# Side-chain edits in a minibinder against a Hyphomonas monooxygenase

The starting design was a 68-residue minibinder modelled with two helices and their connecting loop against an antibiotic biosynthesis monooxygenase from Hyphomonas. All structures and binding effects described here were computed, and none was measured.

Target sequence: MPCSGNPGCAMKSCRTGPKTRVCRSASTMRWCGTKGANAMIIVTGSVRTRPETAAELVALCRDHCARSRAEDGCIAHNVHADCDDPALLVFIEYWRDMNALKAHFALKESREFVKAARQLSAGGTRMRIFRAEEVKADA

Starting design: QDDEKIKALLEFLDEFTGKYGGNPDAEFVENFITIVRVFLEDDPDNKELRKALAKLKALYEKLVKEEQ

The two are predicted to dock like this:
């Protein structure tokens, strides 16, 4: 149960196929230019369930996330139940850039999802959009 | 091109705010304001986006007053 420090889990990300090591010198890999002009985009959103339609709303949300993960520029798109408020579903999305997110907003499927989710929900939606740069270890 | 994405967005906003369930609440309108502002960052002089933003802000103010 000791999940508080996870540096050991990060060691798995250094896969060596095709057996070449690319992590030579960490000190020379740190460039001031890593603060990107094209920072990634993080979106958080929420929707509140009603008891009578909660299962249908959860299924709709999962399908929306699955479709969204197939879109160009979607890095991640998942929905989560809040542990302290089980009626609250929280979306966490990662997009490569703002253009990818704009394309997502323009899709017919996104429009249909918003309409269907609103009909099934207790309201209380909130969307926030952030420009972010992931802080990574020098690798 | 962004022009086609903007057209799709504006059609989406018209459909959602006018056709779907009558009046959206202030929180939903705020989400749409955020989306329109995202598009305006790359095209700040777009007249259709600015017009849509003004309409959404007026609707938001109306809804906040009615809810309070």
């Amino acid at each position: 149960m000791p999940c508080s420090g996870n540096p050991g889990c990060a060691m798995k990300s250094c896969r060596t196929g095709p057996k070449t090591r690319v992590c030579r010198s960490a000190s020379t890999m740190r460039w001031c230019g890593t603060k990107g002009a094209n920072a990634m985009i993080i979106v958080t959103g929420s929707v509140r369930t009603r008891p009578e339609t909660a299962a249908e709303l959860v299924a709709l949300c999962r399908d929306h996330c699955a479709r969204s993960r197939a879109e160009d520029g979607c890095i991640a798109h998942n929905v989560h139940a809040d542990c302290d408020d089980p009626a609250l579903l929280v979306f966490i999305e990662y997009w490569r850039d703002m253009n990818a997110l704009k394309a997502h907003f323009a899709l017919k499927e996104s429009r249909e999802f918003v309409k269907a989710a609103r009909q099934l929900s207790a309201g209380g939606t909130r969307m926030r959009i952030f420009r972010a740069e992931e802080v990574k270890a020098d690798a | 091109q962004d022009d086609e994405k903007i057209k799709a967005l504006l059609e989406f906003l018209d459909e959602f705010t006018g056709k779907y369930g009558g009046n959206p609440d202030a929180e939903f309108v705020e989400n749409f304001i955020t989306i329109v502002r995202v598009f305006l960052e790359d095209d700040p002089d777009n007249k259709e986006l600015r017009k849509a933003l003004a309409k959404l802000k007026a609707l938001y103010e109306k809804l906040v007053k009615e809810e309070q």

On binder helix 1, Phe12 and Phe16 lay against the target's Val114 and the neighbouring Arg111 and Lys115. On helix 2, Phe28 met target Arg118, while Ile35, Val38 and Phe39 covered target Met98, Lys102, Phe105 and Met127. Binder Asp2, Glu15, Glu41 and Asp42 formed salt bridges. Each step edited the best design so far, called the parent sequence.

## Helix 2 and its neighbours

In step 1, the binder took on Gly22 to Thr and Glu27 to Gly, and its predicted engagement was enhanced. Loop position 22 had no lasting contact either way. Glu27 had rested against target Thr125 and Arg126, whereas glycine only grazed Thr125. Binder Asp25 gained a hydrogen bond to the target's Gly124 backbone, and Phe32 reached Val114, so removing a side chain may have let this region settle closer. Both edits were carried forward.

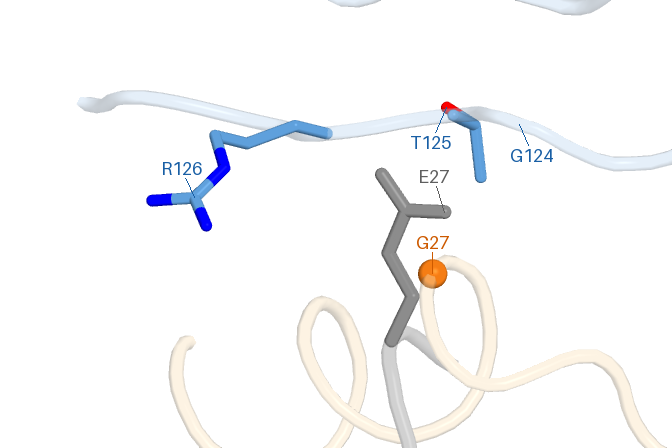
Glu27 to Gly beside target Gly124, Thr125 and Arg126, with the old side chain gray, the new one orange and target residues blue. Dashes in these pictures mark polar contacts in a single prediction; the text goes by what most predictions agree on, which may be fewer bonds.

In step 2, Phe28 to Tyr and Glu41 to Lys pushed predicted binding downward. Tyrosine added a hydrogen bond to target Ser121 but left Ala117. Lysine gave up the salt bridge to target Arg131 and put like charges near each other, a plausible cost, although neither edit was tested alone.

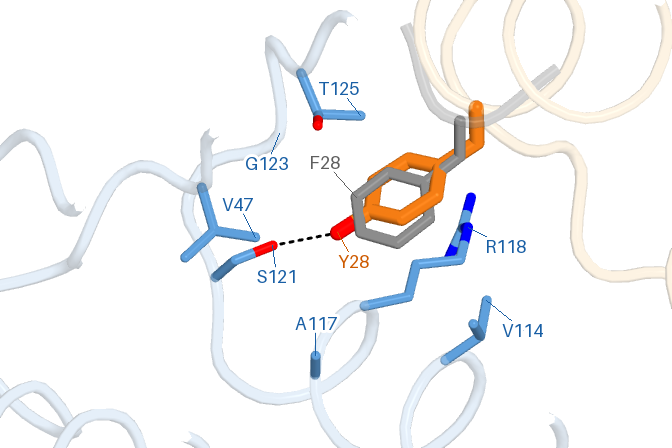
Phe28 to Tyr among target Val114, Ala117, Arg118, Ser121 and Thr125.

With Glu15 to Tyr and Phe39 to Ala in step 3, what happened to predicted binding was a steep fall. The variant could not be placed reliably. In the parent sequence, Glu15 paired with target Lys115 and Phe39 covered Lys102 and Phe105, so the edits removed a charge from one helix and a large nonpolar surface from the other.

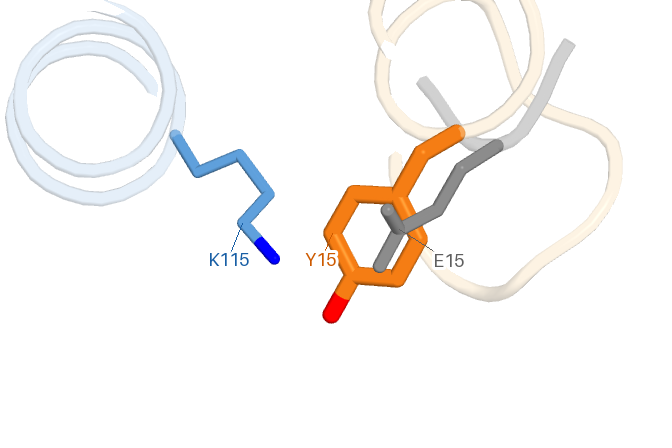
Glu15 to Tyr near target Lys115, with the variant laid onto the parent's pose.

For step 4, Glu30 to Gly and Val38 to Arg, the computed call was that binding was far down. Again, no trustworthy pose emerged. Glu30 had only brushed target Arg126, but Val38 had sat against Met98 and Lys102. A long, positive side chain may have fitted poorly there, and glycine could also have weakened helix 2.

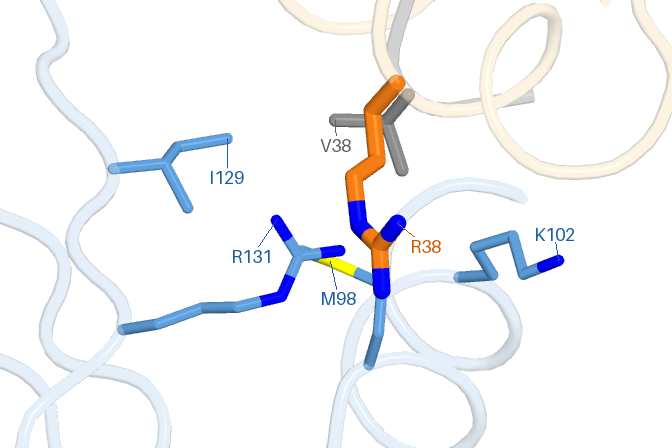
Val38 to Arg near target Met98, Lys102, Ile129 and Arg131, with the variant laid onto the parent's pose.

The predicted outcome of step 5, Asp25 to Glu and Phe28 to Asp, was essentially no change. Both new carboxylates formed salt bridges with target Arg118. Glu25 kept the hydrogen bond to Gly124, and Asp28 made one to Thr125. These polar contacts may have offset the ring's lost contact with Val114 and Ala117. The parent sequence was retained.

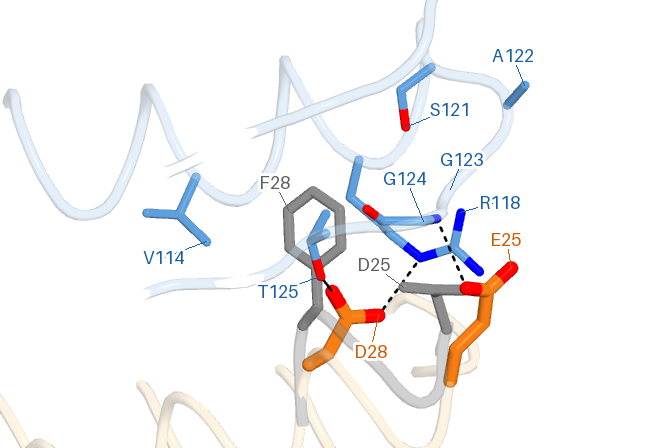
Phe28 to Asp and Asp25 to Glu around target Arg118, Gly124 and Thr125.

## The helical faces around target Phe105 and Val114

With Leu9 to Val and Glu30 to Gln in step 6, predicted binding came out stronger than for the parent sequence. Leu9 had made no persistent contact, but the shorter valine met target Ala106. Neutral Gln30 lay against target Arg126, which glutamate had hardly reached. Either closer fit could have contributed, and both edits entered the parent sequence.

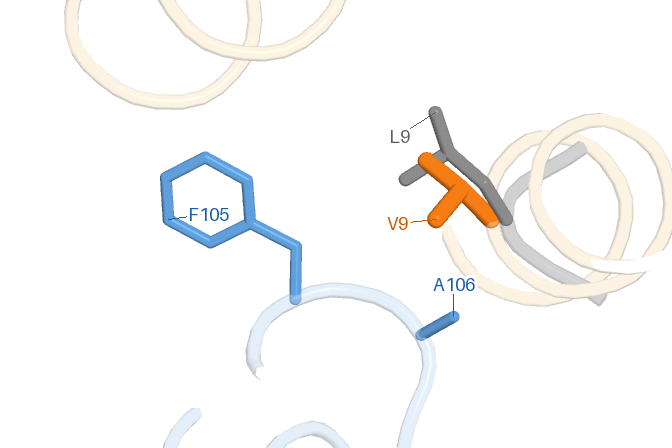
Leu9 to Val beside target Phe105 and Ala106.

When the binder took on Val9 to Met and Phe16 to Leu in step 7, its predicted engagement was severely impaired. Methionine reached target Phe105 as well as Ala106. However, Phe16 had spanned Val114, Lys115 and Arg118, and leucine kept only Lys115. Binder Thr22, which in the parent now touched Arg118 and Gln119, lost both. The broad ring may have helped seat the adjoining loop.

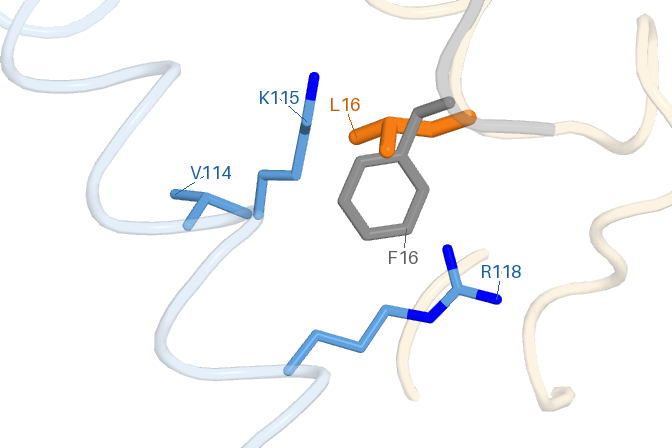
Phe16 to Leu facing target Val114, Lys115 and Arg118.

In step 8, Ala8 to Pro and Phe39 to Ile pushed modelled binding sharply downward. Isoleucine kept target Lys102 but missed Phe105. Proline, like alanine, had little contact, yet it lacks the amide hydrogen that a helix needs. Distortion of helix 1 would fit the contacts lost by binder Lys5 and Phe16.

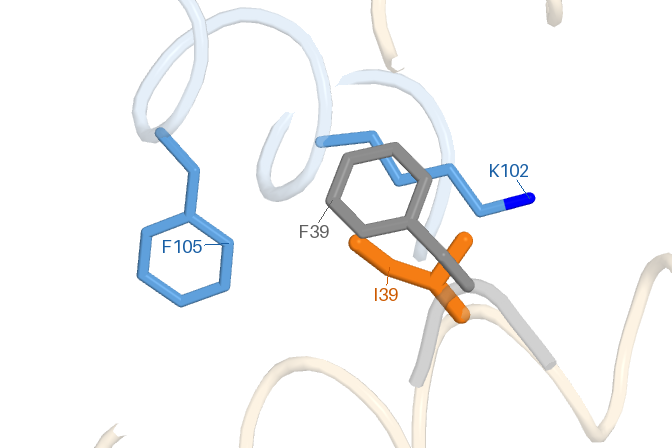
Phe39 to Ile beside target Lys102 and Phe105.

What happened with Phe12 to Met and Ile35 to Asn in step 9 was that predicted binding dropped greatly. Methionine retained target Arg111 and Val114 but lost Lys115. Asparagine left Met127 and set a polar amide against Phe105, probably a poor match for that nonpolar patch. Binder Thr22 also lost its contacts.

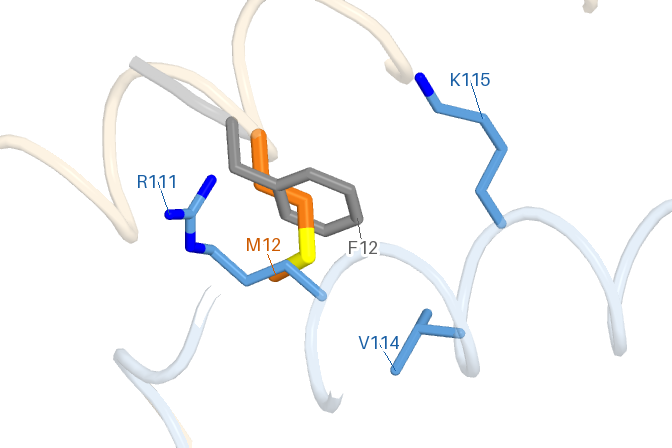
Phe12 to Met against target Arg111, Val114 and Lys115.

The call for step 10, Phe16 to His and Val38 to Gln, was that expected binding was far lower. No dependable pose was obtained. Both edits put polar groups where hydrophobic ones had met the target, at Val114 and Met98 respectively. This echoed steps 4 and 7 without separating the two positions.

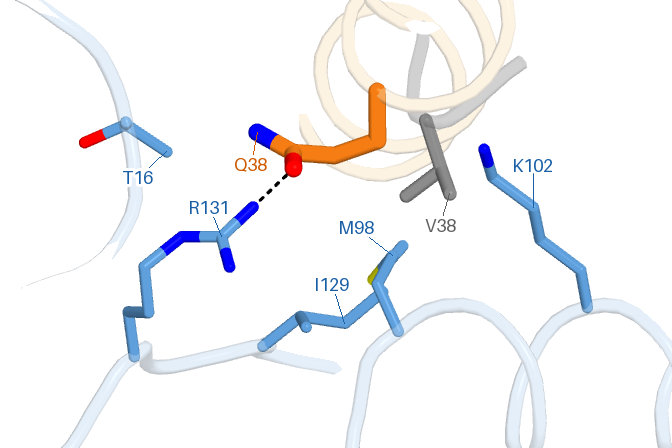
Val38 to Gln near target Met98, Lys102, Ile129 and Arg131.

The computed outcome of step 11, Ala8 to Gln and Phe12 to Tyr, was a loss. Both new side chains hydrogen-bonded to target Arg111, tyrosine through the target's backbone. Yet position 12 lost Lys115, and binder Phe16 lost Val114 and Lys115. The added bonds may have come at the expense of nonpolar packing.

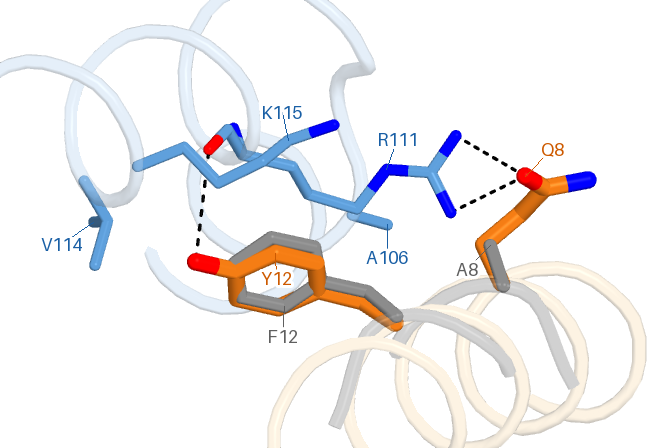
Phe12 to Tyr and Ala8 to Gln near target Ala106, Arg111, Val114 and Lys115.

## The target's Arg118 region and the flanking aromatic sites

With Phe28 to Met and Phe32 to Ala in step 12, modelled binding came out weaker than for the parent sequence. Phe28 had touched target Val114, Ala117, Arg118, Gly123 and Gly124, whereas methionine kept only Arg118. Alanine also left Val114. Since step 5 had tolerated replacing Phe28, removing both rings together may have been the difficulty.

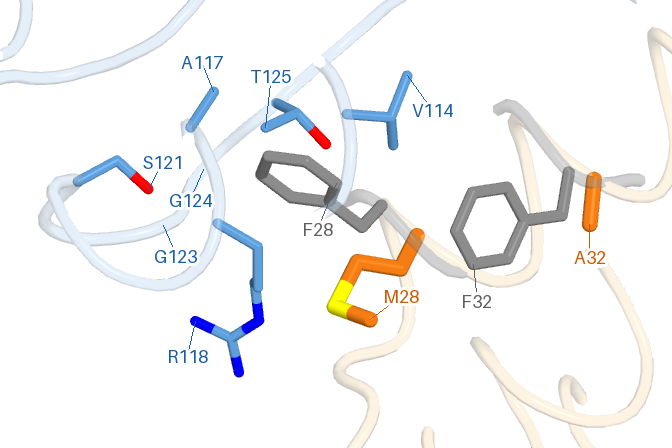
Phe28 to Met and Phe32 to Ala near target Val114, Ala117, Arg118 and Gly124.

Once the binder took on Pro24 to Asp and Phe39 to Trp in step 13, its expected engagement was heavily impaired. Asp24 reached target Gly123, but loop residues Thr22 and Asn23 lost their hold on Arg118, perhaps because proline had stiffened the loop. Tryptophan, despite its size, kept only target Lys102 and missed Phe105.

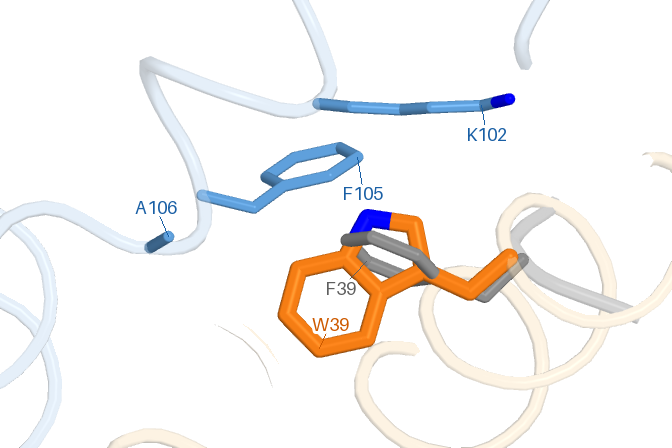
Phe39 to Trp beside target Lys102, Phe105 and Ala106.

In step 14, Phe28 to Leu and Gln30 to Glu left predicted binding about level. Leucine retained target Val114 and Arg118, and a backbone hydrogen bond linked it to Thr125. Glu30 lost contact with Arg126 despite their opposite charges, suggesting that this contact mattered little. Neither edit was kept.

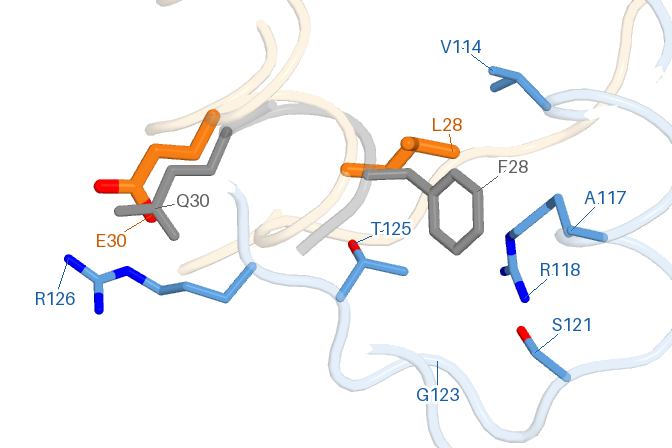
Phe28 to Leu and Gln30 to Glu near target Val114, Arg118, Thr125 and Arg126.

What happened with Asn23 to Trp and Gly27 to Tyr in step 15 was that computed binding went down. Tryptophan lost the backbone hydrogen bond to target Arg118. Tyrosine lay along Gly123 to Thr125 and bonded to the target's backbone, but binder Asp25 lost its bond to Gly124. As in step 1, that bond tracked with having glycine at position 27.

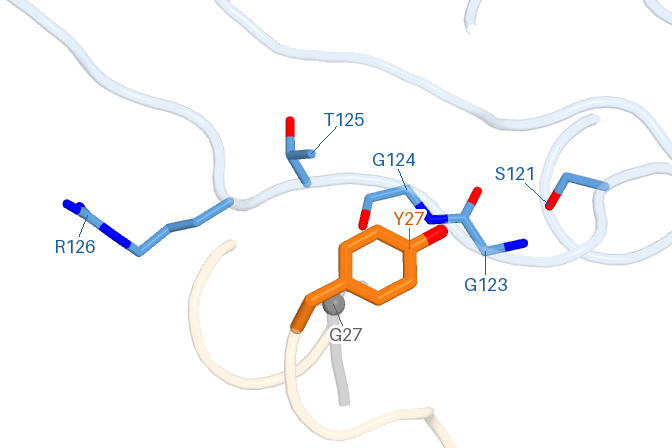
Gly27 to Tyr along target Gly123, Gly124 and Thr125.

For step 16, Phe28 to Leu and Val38 to Ile, the modelled call was that binding was flat. Leucine behaved as before. Isoleucine kept target Met98 and Lys102 and added Ile129, although binder Phe39 lost Phe105. Position 38 thus appeared to accept a slightly larger nonpolar residue. The parent sequence stood.

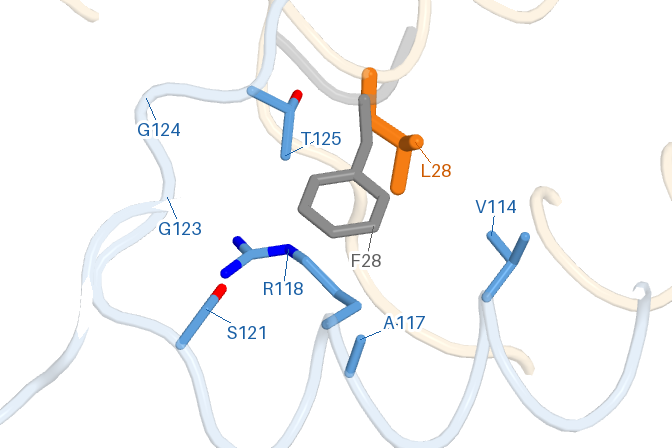
Phe28 to Leu among target Val114, Ala117, Arg118 and Thr125.

The predicted outcome of step 17, Phe12 to Glu and Phe39 to Leu, was a large loss. Glutamate formed a salt bridge with target Arg111 but left Val114 and Lys115, and leucine missed Phe105. Binder Asp2 also lost its bridge to Lys102. The new ion pair apparently could not make up for both rings.

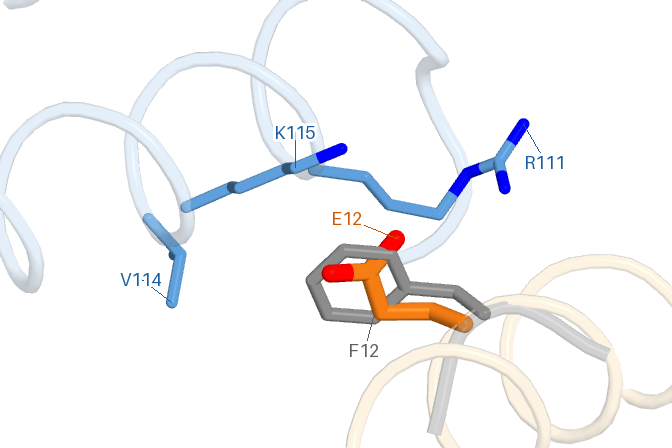
Phe12 to Glu facing target Arg111, Val114 and Lys115.

## The whole interface

The best design came from step 6 and carried Leu9 to Val, Gly22 to Thr, Glu27 to Gly and Glu30 to Gln. Its interface was modelled with confidence, and its predicted binding was far better than that of the starting design.

Final design: QDDEKIKAVLEFLDEFTGKYGTNPDAGFVQNFITIVRVFLEDDPDNKELRKALAKLKALYEKLVKEEQ

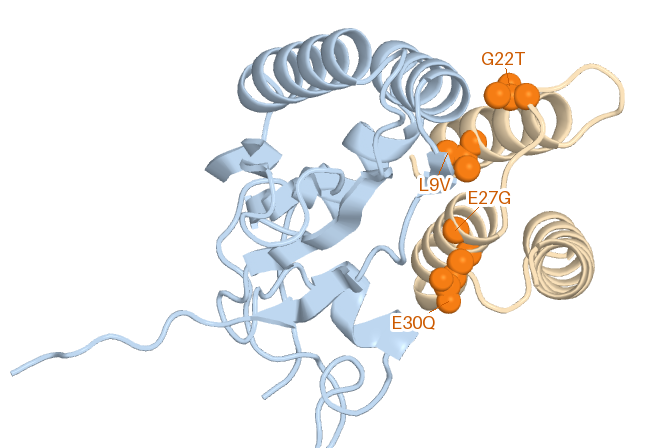
The final complex, with the target pale blue, the binder pale orange and side chains that differ from the start as orange spheres.

Because edits came in pairs, preferences at single positions remained inferences. The predictions favored phenylalanine at binder positions 12 and 16, over target Val114 and its basic neighbours, and at 39, against Lys102 and Phe105. They also favored branched nonpolar residues at 35 and 38, valine at 9 and glycine at 27. The best design kept Phe32 on Val114 and acidic residues at 2, 15, 41 and 42, facing target Lys102, Lys115 and Arg131. Position 28 was more permissive, accepting leucine, or aspartate alongside Glu25, and position 30 accepted glutamine or glutamate.

The predictions disfavored variants with polar residues at 35 or 38, proline within helix 1, lysine at 41, bulky residues at 23 and 27, or hydrogen bonds and salt bridges gained in place of the aromatic contacts at 12, 16 and 39.